# Antibody variants against a bacterial NUDIX domain protein

Target, a bacterial NUDIX domain-containing protein: MAEKVYGFVLRDGEEERELLVFEHAGIPEAGLQVPGGTVEVGETPLQAVSREVLEESGLPLGGWEAATTFEANGQLWRCYVTTPAMVLPDTWRCEPLGPERAQGLRFEYRWTPLEGGDELAGAQEEARRAVAAFVAGRGG

Starting antibody Fv: VH: EVQLQQSGTVLARPGTSVKMSCKASGYTSTNDYVHWVKQRPGQGLEWIGSIYLGNGKTNYKQKFKGKAKLTAVTSASTAYMEVNSLTNEDSAVYYCTRVDFYGRSEYWGQGTLVTVSA VL: DIQMTQTTSSLSASLGDRVTIGCRASQDITFIVNWYQQKPDGAVRLLIYYADRLYSGVPSRFSGSGSGTHFSLTISNLEQEDIGTYFCHQAYGLPFTFGSGTKLEIK

Predicted complex (target, then binder):
């Protein structure tokens, strides 16, 4: 069973917590997503989420907390959350590294409310709801 | 070239406060972050906290909450740190450093020496 | 807090030597480690970021390696100007922390 990691990057917005999301430029049918990918051989899940977020967003983020783990699409999904200390841009465009770069993909990043915001693609929406519950449960 | 100029040496008595400055010059972005770092004599570097010059948002290491206060005047490209209720343990060199989007401390001020003595 | 440990506090070497300075993190911090040099006059500069990337303008005789919990800085072909104290630094999580430093001296 393939092991996947997803990085849920949060910030405090003016009225509520916001989640960092991206869209594939020119491919609206891919839907709204968070950065993530497969854990590589010799890599811990924590190392994988830091690497995938760097590759797919350009952000070298740490401070990851494990929020939830569940099965989706025949895979084991490990979802991590972080609230970075540094102020991040409201929007930006990223040419991701790795296989997606060879396909010419570009990711357009923006923020949406963690709760009550735009729906994420597929099983990532179930992951978002679990992450929101985790964040609320720790008193956040 | 970006340069960080810090205010001069301070001699202070216990129980008083000191406010020091860090002025940036050169071409800087509106996403300027200033971090403050403490170094006691013969010791290593200790992170105090940070301030974003664009909106004044701060983060502090827990031991410095209530002890240090970070502020900024964005139009003057100047960050400030005030350390209150001084004791001998506050005697140190205090550095400001500009930290980029990627967590790198690219530019460092020359340091401000604070000496607290009775 | 994440503790960064540099067990060697002082290191003596000869000009032209290859030296390696180690640093250990108290938890997995992935690759988010920087190395700084503090000159004897107190001036601080960035050498290496993200564990192994050379900062612009830093001589190529400096290199970094490591991931997870173990990191090192290597100086090949040691020169007189390399005298100073070397600090590792994690920017993985708050509060950001430095190692205690390794002072490099020429014998």
């Amino acid at each position: 069973m393939a092991e996947k990691v997803y990085g849920f990057v949060l910030r405090d917005g003016e009225e509520e917590r916001e989640l960092l999301v991206f869209e594939h430029a020119g491919i609206p049918e891919a839907g709204l997503q968070v950065p993530g990918g497969t854990v590589e051989v010799g890599e811990t899940p924590l190392q994988a989420v830091s690497r995938e977020v760097l590759e797919e967003s350009g952000l070298p983020l740490g401070g990851w907390e494990a929020a939830t783990t569940f099965e989706a699409n025949g895979q084991l999904w490990r979802c991590y959350v972080t609230t970075p200390a540094m102020v991040l841009p409201d929007t930006w465009r990223c040419e991701p590294l790795g296989p997606e770069r060879a396909q010419g993909l570009r990711f357009e990043y923006r923020w949406t409310p963690l709760e009550g915001g735009d729906e994420l693609a597929g099983a990532q929406e179930e992951a978002r709801r679990a992450v929101a519950a985790f964040v609320a449960g720790r008193g956040g | 070239e970006v340069q960080l100029q810090q205010s001069g040496t301070v001699l202070a008595r216990p129980g008083t406060s000191v406010k020091m400055s860090c002025k940036a010059s050169g071409y800087t972005s509106t996403n300027d972050y200033v971090h403050w770092v403490k170094q006691r004599p013969g010791q290593g570097l200790e992170w105090i906290g940070s301030i974003y010059l664009g909106n004044g948002k701060t983060n502090y290491k827990q031991k410095f909450k209530g002890k240090a206060k970070l502020t900024a005047v964005t139009s003057a490209s100047t960050a400030y740190m005030e350390v209150n209720s001084l004791t001998n343990e506050d005697s140190a060199v205090y550095y400001c450093t500009r930290v980029d989007f990627y967590g790198r401390s690219e530019y460092w001020g020359q340091g401000t020496l604070v000496t607290v003595s009775a | 807090d994440i503790q960064m440990t540099q067990t060697t506090s002082s290191l003596s070497a000869s000009l032209g030597d290859r030296v390696t300075i180690g640093c250990r993190a108290s938890q997995d911090i992935t690759f988010i480690v920087n190395w700084y040099q503090q000159k004897p006059d107190g001036a601080v500069r960035l050498l290496i970021y993200y564990a192994d990337r050379l900062y612009s303008g830093v001589p190529s005789r400096f290199s970094g390696s490591g991931s997870g919990t173990h990191f090192s800085l290597t100086i090949s072909n040691l020169e007189q100007e390399d005298i100073g104290t070397y600090f590792c630094h994690q920017a993985y999580g708050l509060p950001f922390t430095f190692g205690s430093g390794t002072k490099l001296e020429i014998k």

The target site comprises a helical face (L46, Q47, S50, R51, L54), nearby T44, and loop stretches L59–W64 and A85–P89. VL covers the helix and much of the first stretch, while VH mainly meets the second. Numbering is sequential along each chain, and antibody residues are marked VH or VL. All structures and outcomes here come from computational predictions assessed at the interface, not from measurement.

## The base of CDR-H3

The first variant is VH D100E, at an aspartate that only grazes target M86. The modelled interface deteriorates sharply, and no reliable pose emerges. So faint a contact does not explain this, though the longer side chain may disturb the loop's shape.

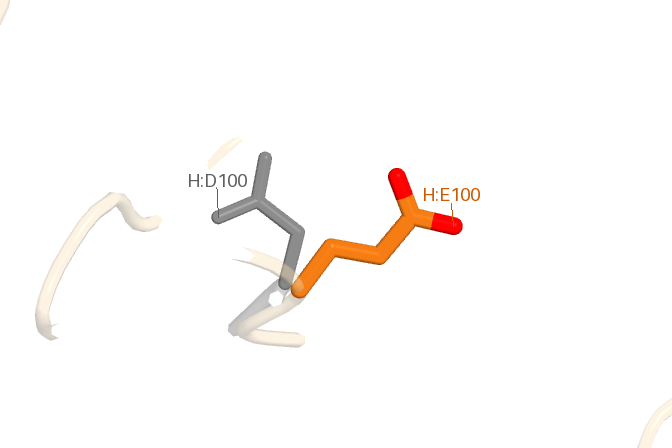
VH D100E overlaid on the earlier pose, with no target residue near enough to draw; close-ups show old side chains in gray, new ones in orange and target residues in blue. Only one of the repeated predictions is pictured each time, with dashes for its possible hydrogen bonds; the description keeps to bonds found in a majority of the models.

## VL against the helix and P60

VL I32L/A91F replaces an isoleucine resting on target L61 and an alanine with no lasting contact. It ranks higher and becomes the current lead. VL L32 keeps L61 and adds P60, which VL F91 also meets. Proline's nonpolar ring suits aliphatic and aromatic partners, so fuller burial probably helps, although the replacements cannot be credited separately.

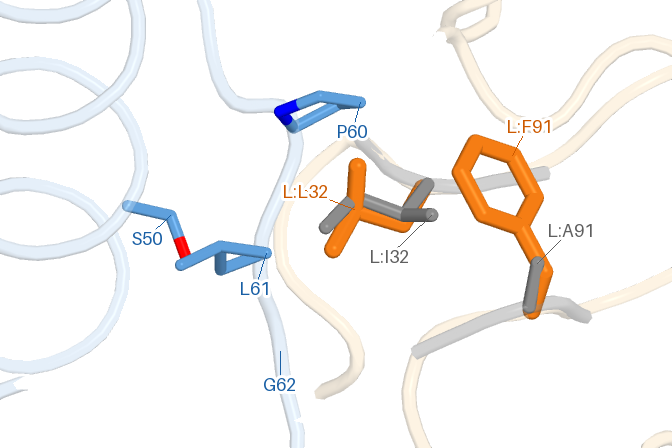
VL I32L/A91F with target S50, P60, L61 and G62.

VL T30Y replaces a threonine that sits against target L46, Q47 and S50 and hydrogen-bonds to S50. The predicted loss is large, and the model cannot place the antibody confidently. Tyrosine is probably too bulky this close to the helix, with its hydroxyl too far out to make the same bond.

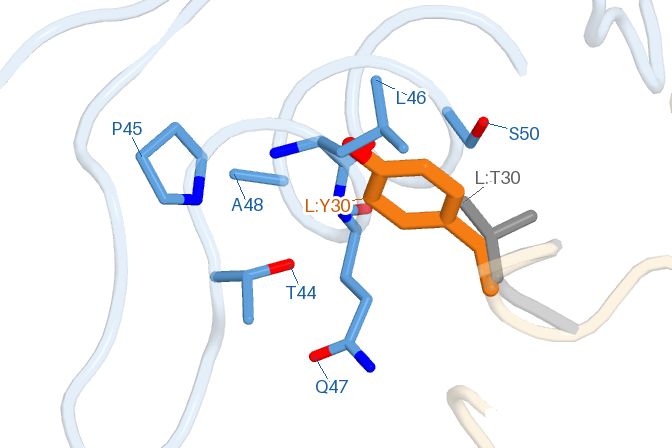
VL T30Y overlaid on the earlier pose, with target T44 through A48 and S50.

In VL L32Y/Y50W, the original leucine touches target P60 and L61, and the original tyrosine touches L54 and P60. By the model, this variant is far less likely to bind, and its pose is uncertain. Enlarging both side chains may overcrowd P60, but either alone could be responsible.

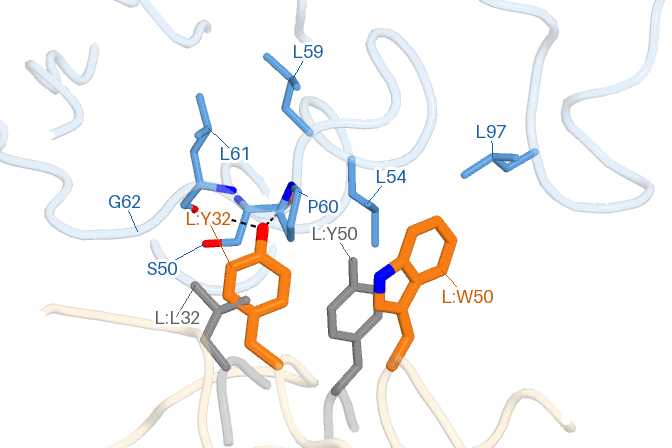
VL L32Y/Y50W with target S50, L54, L59 through G62 and L97.

## CDR-L3 and its neighbours along G62–W64

VL L32V/Y92H changes the same leucine and a tyrosine lying along target G62, G63 and W64. That tyrosine bonds backbone to backbone with G63 and also hydrogen-bonds to the W64 backbone. The modelled interaction gets much weaker, with no dependable pose. Both side chains shrink, plausibly leaving gaps, but their effects are not separated.

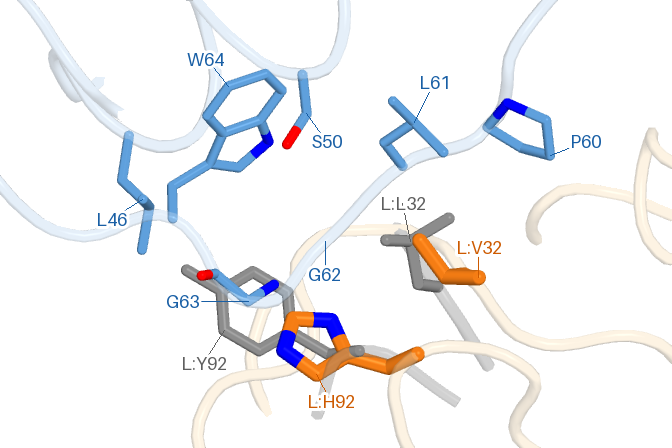
VL L32V/Y92H with target L46, S50 and P60 through W64.

VL Y92S alters that tyrosine alone, on the same G62–W64 stretch. It ranks far lower, again without a trustworthy pose. Glycines leave the target backbone exposed for a flat ring to lie on, and serine, despite its hydroxyl, presumably cannot cover that surface.

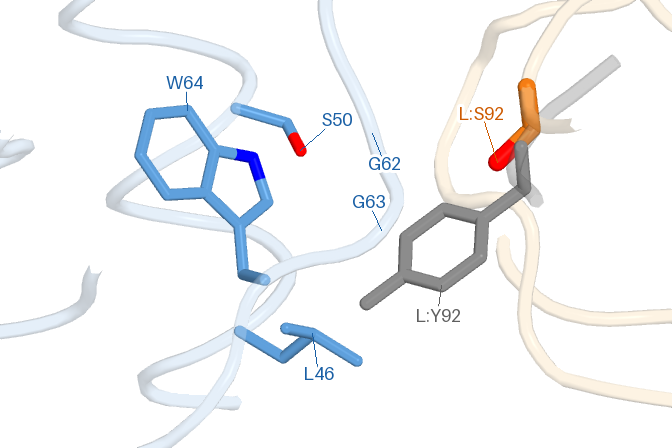
VL Y92S with target L46, S50 and G62 through W64.

VL Y92D puts an acid in place of the same ring. The result is a large predicted loss. Aspartate retains the backbone pairing and has a further hydrogen bond to the G63 backbone, but the packing and the W64 bond disappear. Bonding to G63 seems insufficient without the ring.

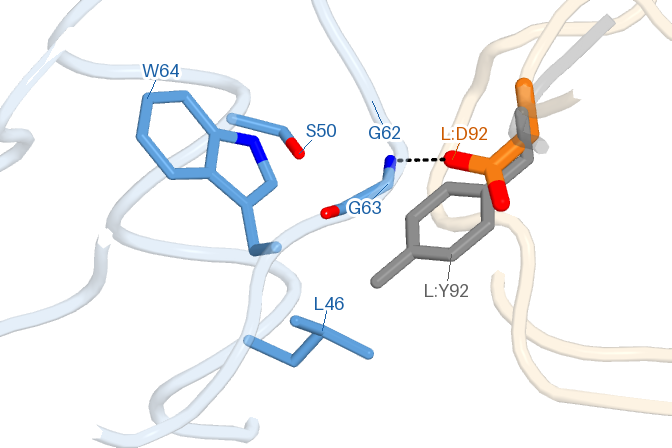
VL Y92D with target L46, S50 and G62 through W64.

Next door, VL G93I adds a side chain where glycine makes no consistent contact. The modelled interface improves, making this the current lead. Isoleucine lies against target G63, probably extending the nonpolar cover, and it may also stiffen the loop.

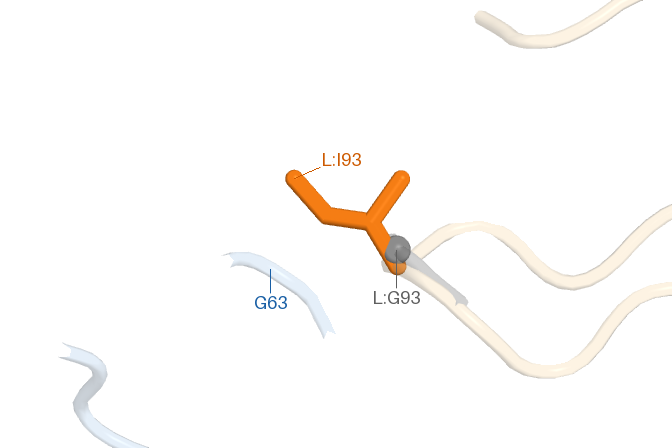
VL G93I with target G63.

VL V33L, in CDR-L1, replaces a valine with no regular target contact. The ranking is essentially unchanged, and the lead keeps valine. Leucine does not engage the target either, which likely explains the indifference.

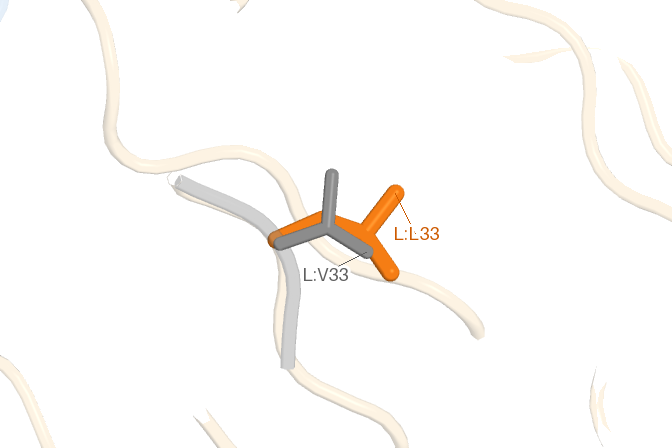
VL V33L, with no target residue near enough to draw.

## Around M86, V87 and the P60 loop

VH Y33I replaces a tyrosine that leans on target M86 and hydrogen-bonds to the V87 backbone. Predicted binding holds about level, and tyrosine stays. Isoleucine keeps the M86 contact without the bond, suggesting that nonpolar packing is enough here.

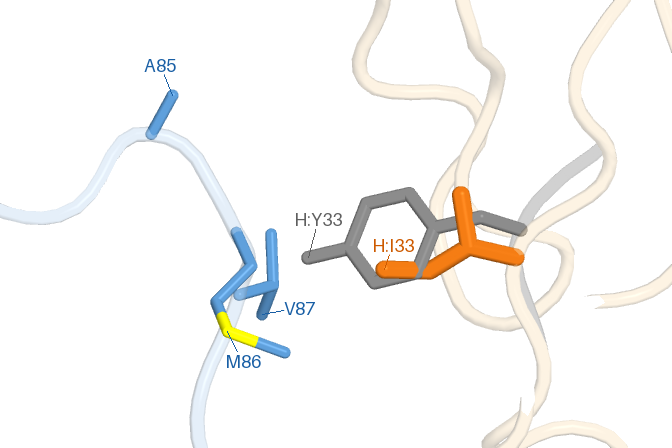
VH Y33I with target A85, M86 and V87.

VH Y102R changes a tyrosine that, in the current lead, only brushes target G58 and P60. This brings a predicted gain and is carried forward. Arginine itself scarcely reaches P60, so the contacts do not account for the result. A flexible, charged side chain may simply suit the interface rim.

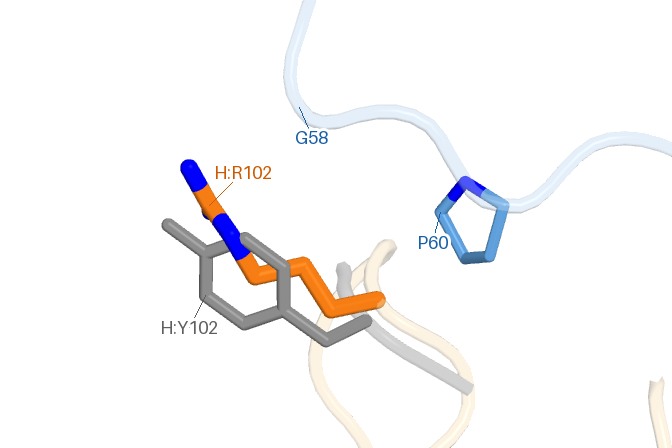
VH Y102R with target G58 and P60.

VH Y33I/R102I replaces that marginal arginine along with the tyrosine, which now touches target M86 and V87 and still bonds to the V87 backbone. The variant ranks lower. VH I33 keeps only M86, VH I102 settles against P60, and VL D28 gains a hydrogen bond to target T44. The earlier neutrality of VH Y33I points toward losing arginine as the cause, though that comparison used a different lead.

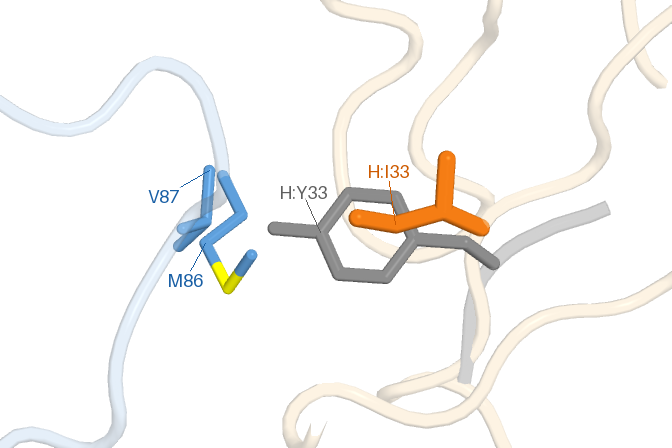
VH Y33I, from the Y33I/R102I variant, with target M86 and V87.

VH N55S with VL Y92F changes an asparagine at the fringe of target V87 and the tyrosine along G62–W64. The modelled interaction gets weaker. Serine makes no stable contact. Phenylalanine keeps G62, G63 and the backbone pairing and adds L46, but loses W64 and its hydrogen bond, while the VL D28 bond to T44 appears again. The missing tyrosine hydroxyl is a plausible cause, but VH N55S may contribute.

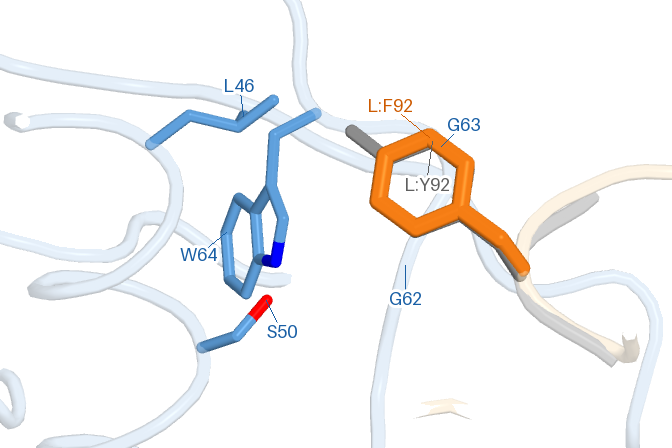
VL Y92F with target L46, S50 and G62 through W64.

VH Y33M returns to the tyrosine on target M86 and V87. It ranks about level with the current lead and is not adopted. Methionine holds M86 and gives up V87, and VL D28 again bonds to T44. As with isoleucine, covering M86 appears sufficient.

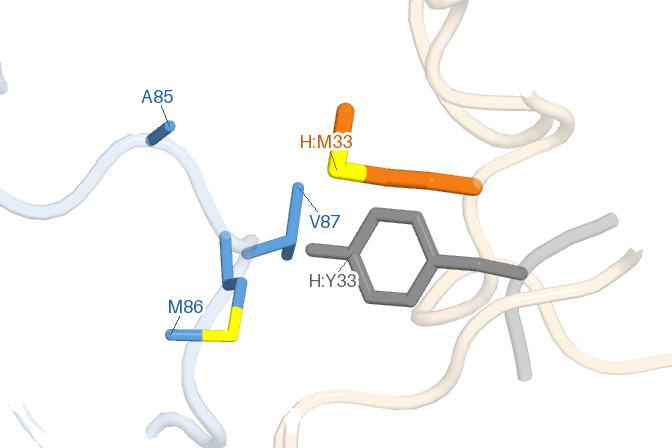
VH Y33M with target A85, M86 and V87.

## What the target wants

The best design carries VH Y102R and VL I32L/A91F/G93I. It ranks far higher than the start, with a confidently predicted interface.

Final Fv: VH: EVQLQQSGTVLARPGTSVKMSCKASGYTSTNDYVHWVKQRPGQGLEWIGSIYLGNGKTNYKQKFKGKAKLTAVTSASTAYMEVNSLTNEDSAVYYCTRVDFRGRSEYWGQGTLVTVSA VL: DIQMTQTTSSLSASLGDRVTIGCRASQDITFLVNWYQQKPDGAVRLLIYYADRLYSGVPSRFSGSGSGTHFSLTISNLEQEDIGTYFCHQFYILPFTFGSGTKLEIK

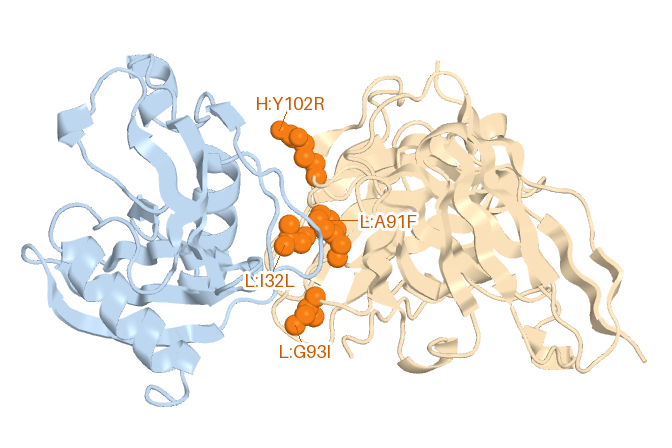
The final complex, target in pale blue and antibody in pale orange, with side chains that differ from the start as orange spheres.

The predictions favor close nonpolar packing around target P60 and L61, supplied by VL L32 and F91 alongside Y50. Along G62–W64 they favor tyrosine at VL 92, with its ring and hydrogen bonds, and isoleucine beside it. On the helix they favor a small hydrogen-bonding threonine at VL 30.

On the VH side, position 33 accepts tyrosine, isoleucine or methionine against M86, position 100 prefers aspartate to glutamate, and peripheral position 102 does best with arginine. VL F31 on the helix, VH F101 on L59 and P89, VH Y52 on V87, and VH K57 and VL L94 at A85 also support the modelled interface, but their preferences are untested.

The model disfavors a bulky ring at VL 30, enlarging VL 32 and 50 together, and small polar residues at VL 92. An added contact alone is a poor guide, since the VL D28 bond to T44 appears in variants that rank no higher.